Side-chain edits to a minibinder against a TetR-type protein from Spirochaetia

A tryptophan, accompanied by a phenylalanine and several methionines, gives a hydrophobic character to this site on an HTH tetR-type domain-containing protein from Spirochaetia. Charged and polar helical residues make up much of the remaining surface. The starting design is an 81-residue minibinder that meets the site mainly through its first helix, with further contacts from its third helix and its ends. All structures and effects on binding are computed, not measured, and the predictions may be mistaken.

Target sequence: MNIPSEVSLRDPDITRKCILDAALKLFSQKGYHGTNVPDVAQEAAVGAGSIYRHFEDKQGLVNALYREWKEKFRKEIMIPMPDMNLSFRDQFLELWGRLWRFYRTNPNATVFLDVHAHGDYLRAECRELALRFEEDLQQWIKAGQQEKVLTNAPPFQLIAMVYGSFLGLVKQEQAGRPLKAGEIERSGDLAWRILEP

Starting binder sequence: DDEDRKESLLSSLYFLLWMLQYELRRAERSGDSDSDDEIRQIREALDALREFVERYDRGDGDDDDVDRFISQVRSFIRELQ

This is the structural model for those sequences.
């Protein structure tokens, strides 16, 4: 008796990872509307059916990708928080360094998370994850404002200006001017001026 | 998926541990009589949070209950700030 041709079970985690890696590349380069499932399948060297089985559709794929990378980003930036015996300035400089390490390790993810942050195709789960992350950042800022070591501007504006300055430097680096370690450190000193009283 | 949600909730719990520990130190530095009641409340929240983290890290506990607890701790921290 012949058993039907067994699809050699690729480890489902390996297949899922291949799909997500391909999706990260394409969504970061082409955006949501410029990417289709067949292109992701081709890039991942899997059948399109496999993508539909893992993620349902393009929207499911981008939402899974966003959730996983946003959480990885949050963990790499904030978990564990810097030593609370450090000044808020030194805690910030450690967090700034973590931003740059995340980017250097995951450049496509950095672009992907920025490009897709406000897409109307993001579901409530992804939006809630982003809001929770922002709330944690605001609580850290409010703690520093209570200590009178951070400026009293609205925390959401401070977050936007600091992260915006980071993204501006990322764009400069991608345009062919990479920052050296000393330049990254000095940029942290400059970015700190956004937060100081 | 369920493992990813657990990891996300654990990350939130560890951040809140840090925040409550920080707020306790700040309240202890203040030293006024209103701070004594505030210190007691923060210590109670920390004890509850540590127990929650330990149980949840072991695999005990319902994710929705943890979500509600996280929201309560965040609300408490907002009142301190």
């Amino acid at each position: 008796m012949n058993i039907p041709s067994e699809v050699s079970l690729r480890d489902p985690d390996i297949t899922r990872k291949c799909i997500l890696d391909a999706a990260l590349k394409l969504f970061s380069q082409k955006g949501y509307h410029g990417t289709n499932v067949p292109d992701v399948a081709q890039e991942a060297a899997v059948g399109a059916g496999s993508i539909y089985r893992h993620f349902e559709d393009k929207q499911g794929l981008v939402n899974a990708l966003y959730r996983e990378w946003k959480e990885k980003f949050r963990k790499e930036i904030m978990i564990p928080m810097p030593d609370m015996n450090l000044s808020f300035r030194d805690q910030f400089l450690e967090l700034w360094g973590r931003l740059w390490r995340f980017y250097r390790t995951n450049p496509n993810a950095t672009v992907f998370l920025d490009v897709h942050a406000h897409g109307d195709y993001l579901r409530a789960e992804c939006r809630e994850l982003a809001l929770r992350f922002e709330e944690d950042l605001q609580q850290w800022i409010k703690a520093g404002q209570q200590e009178k070591v951070l400026t009293n501007a609205p925390p959401f504006q401070l977050i936007a200006m600091v992260y915006g300055s980071f993204l501006g430097l990322v764009k400069q680096e991608q345009a062919g001017r990479p920052l050296k370690a000393g330049e990254i450190e000095r940029s942290g000193d400059l970015a700190w001026r956004i937060l100081e009283p | 998926d369920d493992e990813d949600r657990k990891e996300s909730l654990l990350s939130s719990l560890y951040f809140l541990l840090w925040m409550l520990q920080y707020e306790l130190r700040r309240a202890e530095r203040s030293g006024d009589s209103d701070s004594d009641d505030e210190i007691r409340q923060i210590r109670e929240a920390l004890d509850a949070l540590r127990e929650f983290v330990e149980r949840y890290d072991r695999g005990d506990g319902d994710d929705d209950d943890v979500d509600r607890f996280i929201s309560q701790v965040r609300s408490f921290i907002r009142e301190l700030q």

Each design is made from, and compared with, the best one so far, called the reference. Edited residues always belong to the binder.

The first design, Ser11→Gly in helix 1, is expected to leave affinity about the same. The serine hydrogen-bonds to target Glu71 and packs against target Ile79, whereas glycine only grazes target Arg74 and Ile79. Binder Ser12 also loses its hydrogen bond to target Arg74. These polar contacts appear to contribute little, and the starting design remains the reference.

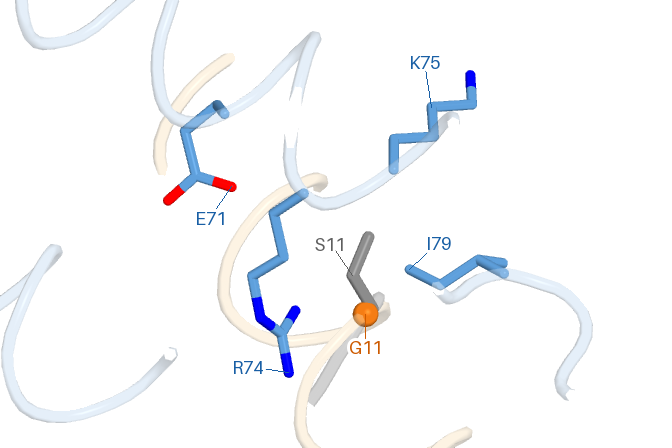
Ser11→Gly near target Glu71, Arg74, Lys75 and Ile79, with the old side chain in gray, the new one in orange and target residues in blue. Each close-up shows one of several predicted models, with close polar atoms joined by dashes; the description keeps to bonds found in a majority of the models.

Glu7→Ile, also in helix 1, is expected to enhance affinity. A salt bridge to target Lys75 gives way to packing against both Glu71 and Lys75, and binder Tyr14 gains contact with target Ile79, although a few packing contacts elsewhere lapse. Glutamate and lysine have nonpolar stems beneath their charged tips, and covering these may be worth more than an exposed ion pair. This design becomes the reference.

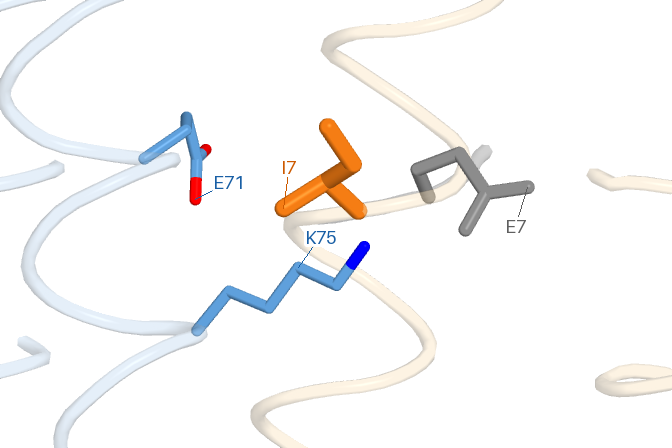
Glu7→Ile beside target Glu71 and Lys75.

Together, Phe15→Leu and Arg25→Asn in helix 1 are expected to reduce affinity greatly. The phenylalanine lies against target Met78, Met81, Asp136 and Gln139, and the smaller leucine keeps only Met81 and Asp136. Asparagine scarcely reaches target Met84, giving up the arginine's hydrogen bonds to the Met84 backbone and to Asn85. Either loss could be responsible, and neither edit is kept.

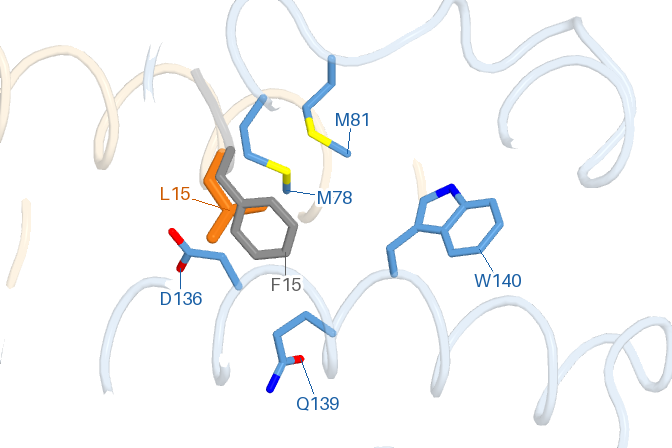
Phe15→Leu among target Met78, Met81, Asp136, Gln139 and Trp140.

At the binder's C terminus, Gln81→Met is expected to reduce affinity. The glutamine hydrogen-bonds to target Gln139, while methionine only packs against Gln139 and Lys142. This polar edge of the site seems to prefer a hydrogen-bonding partner, and Gln81 stays.

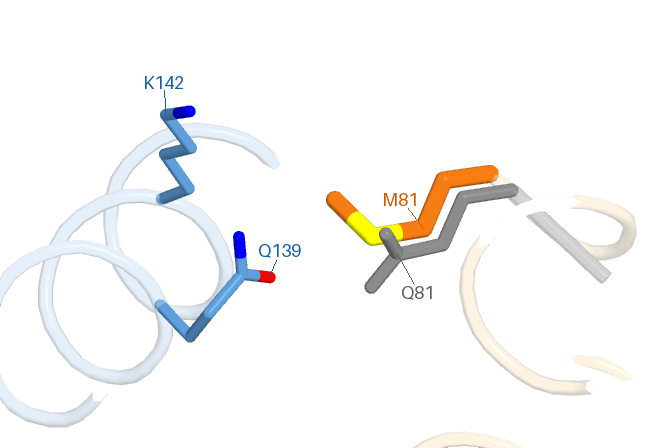
Gln81→Met beside target Gln139 and Lys142.

A large reduction in affinity is expected when Trp18→Val is combined with Arg29→His, both in helix 1. The tryptophan spans target Met81, Met84, Phe88, Gln91, Trp140 and Ala143 and hydrogen-bonds to Gln91, but valine reaches only Met81. Histidine loses the arginine's salt bridge to target Glu147. The binder shifts, bringing its Tyr22 to target Phe88 and Gln91 and its Arg25 to Glu147, evidently without making up the loss. The pair is discarded.

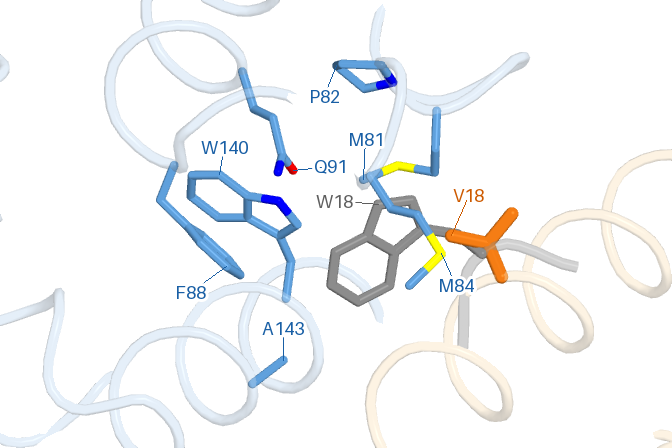
Trp18→Val amid target Met81, Met84, Phe88, Gln91, Trp140 and Ala143.

Pairing Ser8→Glu in helix 1 with Trp18→Val is likewise expected to reduce affinity greatly. Glutamate gains a salt bridge to target Arg132, but places a negative charge beside target Glu71, where serine made a hydrogen bond. Valine again touches only Met81, and the binder shifts in a similar way. The shared valine is the likely cause, though neither design tests it alone. The reference is unchanged.

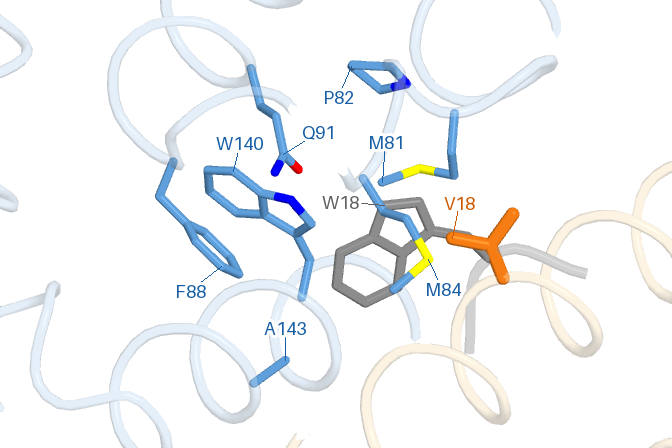
Trp18→Val with target Met81, Pro82, Met84, Phe88, Gln91, Trp140 and Ala143.

For Phe15→Tyr alone, the expected result is a large reduction in affinity. The ring still packs on target Met78, Met81 and Asp136 and adds a hydrogen bond to the Asp136 backbone, but it leaves Gln139, and binder Ile7 loses its packing on target Glu71 and Lys75. Accommodating the hydroxyl may disturb the seating of helix 1, at a cost the new bond does not repay. Phe15 is retained.

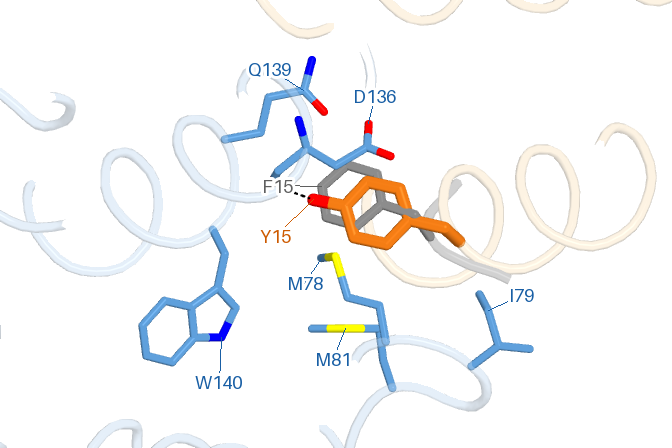
Phe15→Tyr among target Met78, Ile79, Met81, Asp136, Gln139 and Trp140.

Trp18→Thr is expected to reduce affinity sharply. Like valine, threonine contacts only target Met81, and the binder shifts, losing packing at its positions 4, 7 and 11. This edit stands alone, so replacing the tryptophan is enough to produce the decline. A small branched side chain, polar or not, apparently cannot fill the space of the indole ring. Trp18 stays.

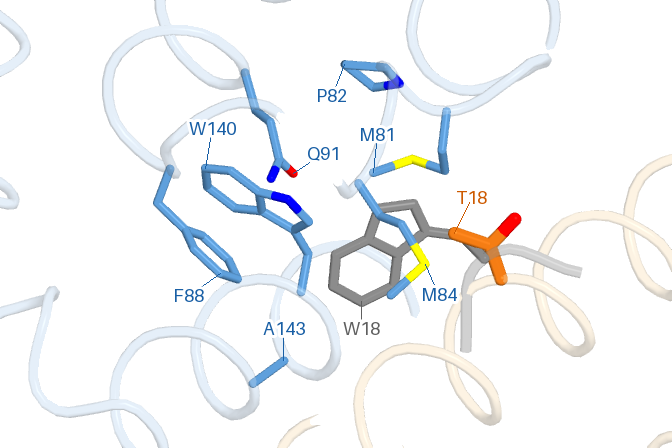
Trp18→Thr facing target Met81, Met84, Phe88, Gln91, Trp140 and Ala143.

Little change in affinity is expected from Ser8→Ala. The hydrogen bond to target Glu71 disappears, leaving a methyl group that brushes target Glu71, Arg74 and Leu129. The bond may be worth little in competition with water, or alanine's preference for helices may offset its loss. The reference keeps serine.

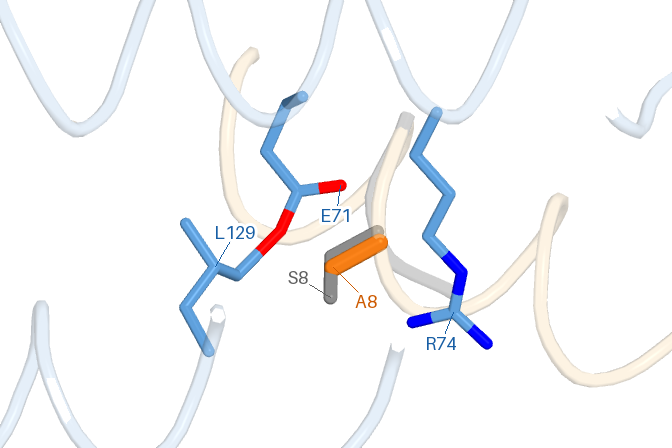
Ser8→Ala near target Glu71, Arg74 and Leu129.

The design with Gln21→Glu in helix 1 and Arg74→Met in helix 3 is expected to reduce affinity. Position 21 packs on target Met84 either way, though it now carries a charge. Binder Arg74 lies close to the like charges of target Arg74 and Arg132, yet it packs on Arg132 and forms a salt bridge with target Asp136. Methionine makes no lasting contact. That loss is a plausible cause, but the glutamate may contribute, and both edits are dropped.

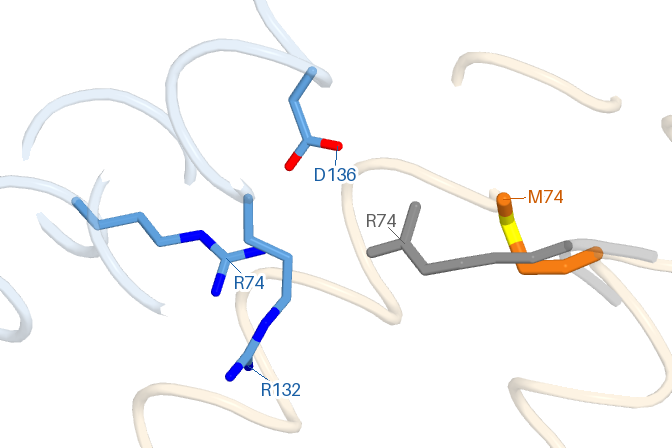
Binder Arg74→Met opposite target Arg74, Arg132 and Asp136.

Ser75→Arg in helix 3 is expected to leave affinity essentially as it is. Neither side chain makes steady contact with the target, so the added charge has no apparent partner there. The edit is not carried forward.

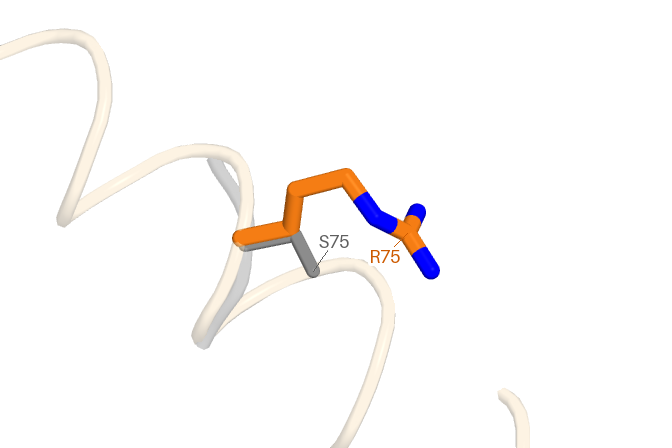
Ser75→Arg, with no target residue close enough to be drawn.

Arg25→Val together with Arg74→Asp is expected to reduce affinity. Valine keeps the packing on target Met84 but cannot hydrogen-bond to its backbone or to Asn85. Aspartate might seem suited to the nearby target arginines, but it hardly reaches Arg132 and forfeits the salt bridge to Asp136. Reach may matter more than net charge here, although the two edits cannot be separated. Both arginines stay.

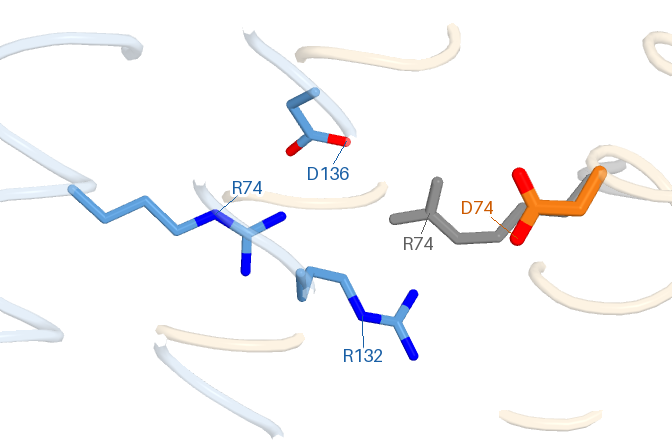
Binder Arg74→Asp opposite target Arg74, Arg132 and Asp136.

With Arg26→Thr in helix 1, affinity is expected to hold roughly steady. The arginine packs against target Gln146, while the shorter threonine only skims Gln146 and Glu147. This peripheral contact seems dispensable, and the reference stands.

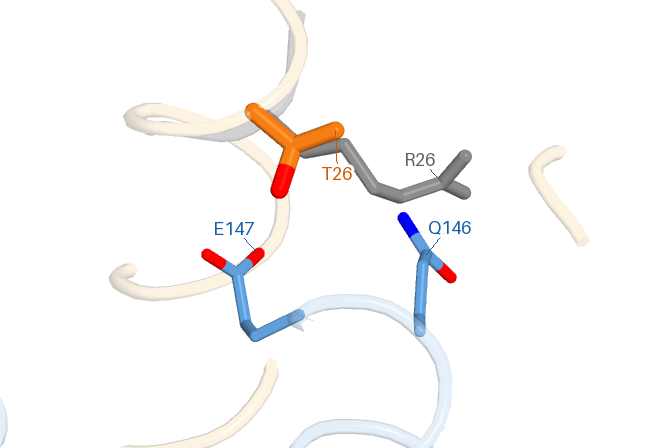
Arg26→Thr near target Gln146 and Glu147.

The combination of Asp4→Leu and Ser11→Ala in helix 1 is expected to enhance affinity. Aspartate forms a salt bridge with target Arg67 but also sits near the like charge of Glu68. Leucine removes both interactions, keeps the packing on these residues and extends it to Glu71. Alanine preserves the serine's packing on target Arg74 and Ile79, while binder Arg74 loses its salt bridge to target Asp136. Relief of repulsion, added nonpolar contact and a steadier helix could all contribute, so neither edit can take sole credit. Both enter the new reference.

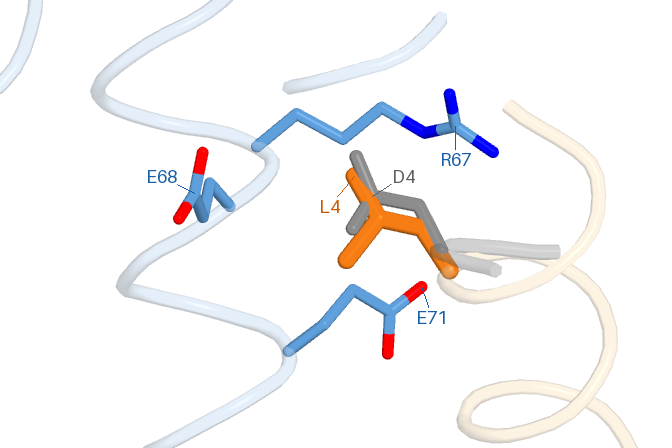
Asp4→Leu beside target Arg67, Glu68 and Glu71.

Tyr22→Phe in helix 1 is expected to have little effect on affinity. Removing the hydroxyl ends hydrogen bonds to target Gln146, Glu147 and the Ala143 backbone. The ring still packs on target Met84, Ala143 and Glu147 and now meets Phe88, which may compensate. Tyrosine remains in the reference.

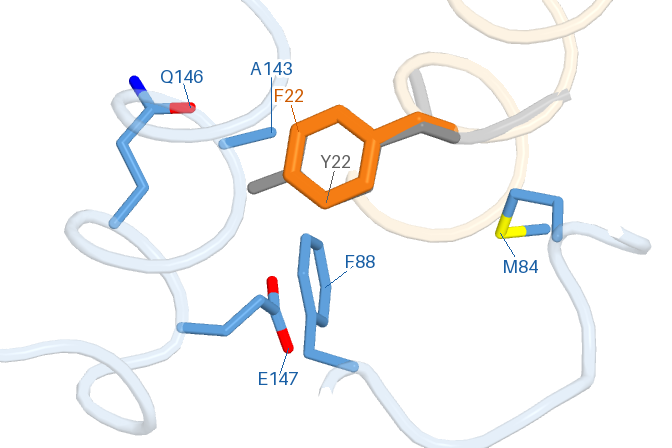
Tyr22→Phe among target Met84, Phe88, Ala143, Gln146 and Glu147.

No appreciable change in affinity is expected for Gln41→Glu with Glu54→Ala. Both positions lie in helix 2 and have no steady contact with the target before or after editing. Neither edit is adopted.

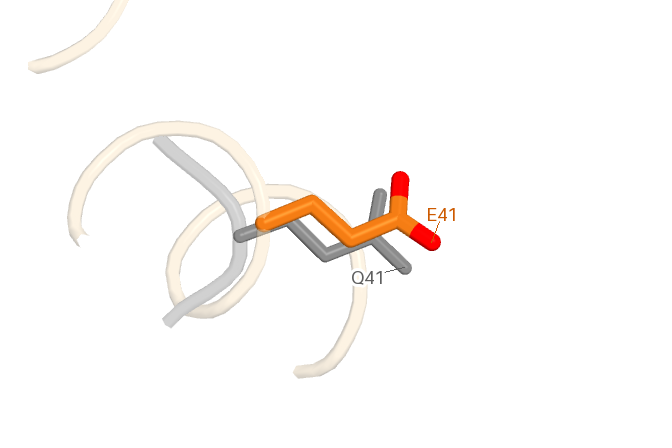
Gln41→Glu, with no target residue near enough to be shown.

Asp37→Glu in helix 2 with Glu79→Arg in helix 3 is also expected to leave affinity about level. One edit lengthens an acidic side chain and the other reverses a charge, but neither position engages the target in either form. The reference stays as it is.

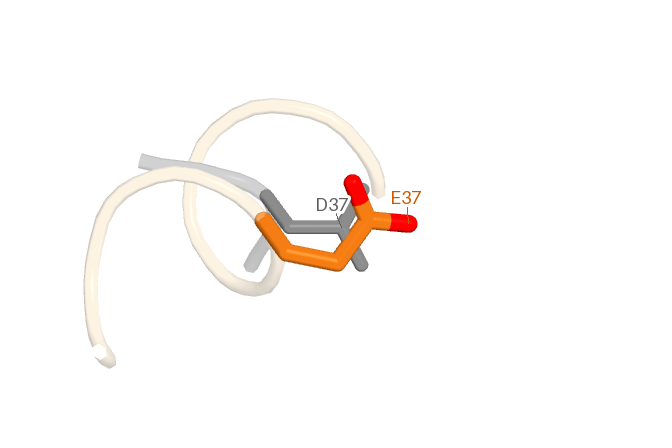
Asp37→Glu, with no target residue within drawing range.

For Arg25→Lys with Ala27→Thr, both in helix 1, the expected affinity is about that of the reference. In this reference Arg25 simply packs on target Met84, and lysine does the same, presumably through its similarly long stem. Position 27 makes no steady target contact with either residue. The edits are not retained.

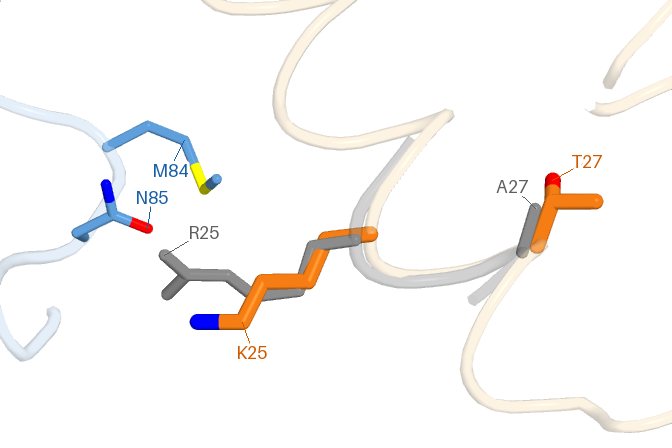
Arg25→Lys and Ala27→Thr, shown with target Met84 and Asn85.

The best design overall carries Asp4→Leu, Glu7→Ile and Ser11→Ala. It is expected to enhance affinity greatly over the starting design, and its interface is predicted with confidence.

Final binder sequence: DDELRKISLLASLYFLLWMLQYELRRAERSGDSDSDDEIRQIREALDALREFVERYDRGDGDDDDVDRFISQVRSFIRELQ

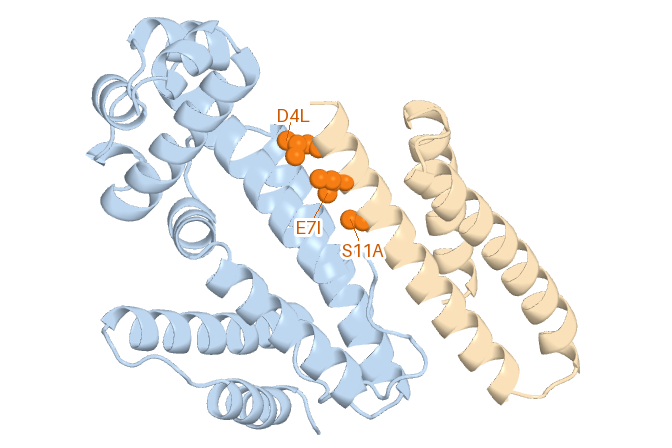
The final complex, with the target in pale blue, the binder in pale orange and the side chains that differ from the start as orange spheres.

The predictions favor a binder anchored by aromatic side chains on helix 1. Position 18 calls for tryptophan, spanning the target's hydrophobic patch of Met81, Met84, Phe88 and Trp140 and hydrogen-bonding to Gln91. Position 15 favors phenylalanine against target Met78 and Met81, while position 22 accepts tyrosine or phenylalanine. Near the binder's N terminus, the favored pattern is aliphatic residues at positions 4 and 7, lying across the stems of target Arg67, Glu68, Glu71 and Lys75, with a small residue at position 11.

At the edges, the predictions favor binder Gln81 for its hydrogen bond to target Gln139 and, less certainly, a long basic residue at binder position 25 and arginine at binder position 74. Positions 8 and 26 tolerate smaller side chains, and the tested positions away from the interface make little difference. They argue against a small side chain at position 18, an added hydroxyl at position 15, methionine at position 81, and an acidic residue at position 7 chosen merely to pair with a target charge.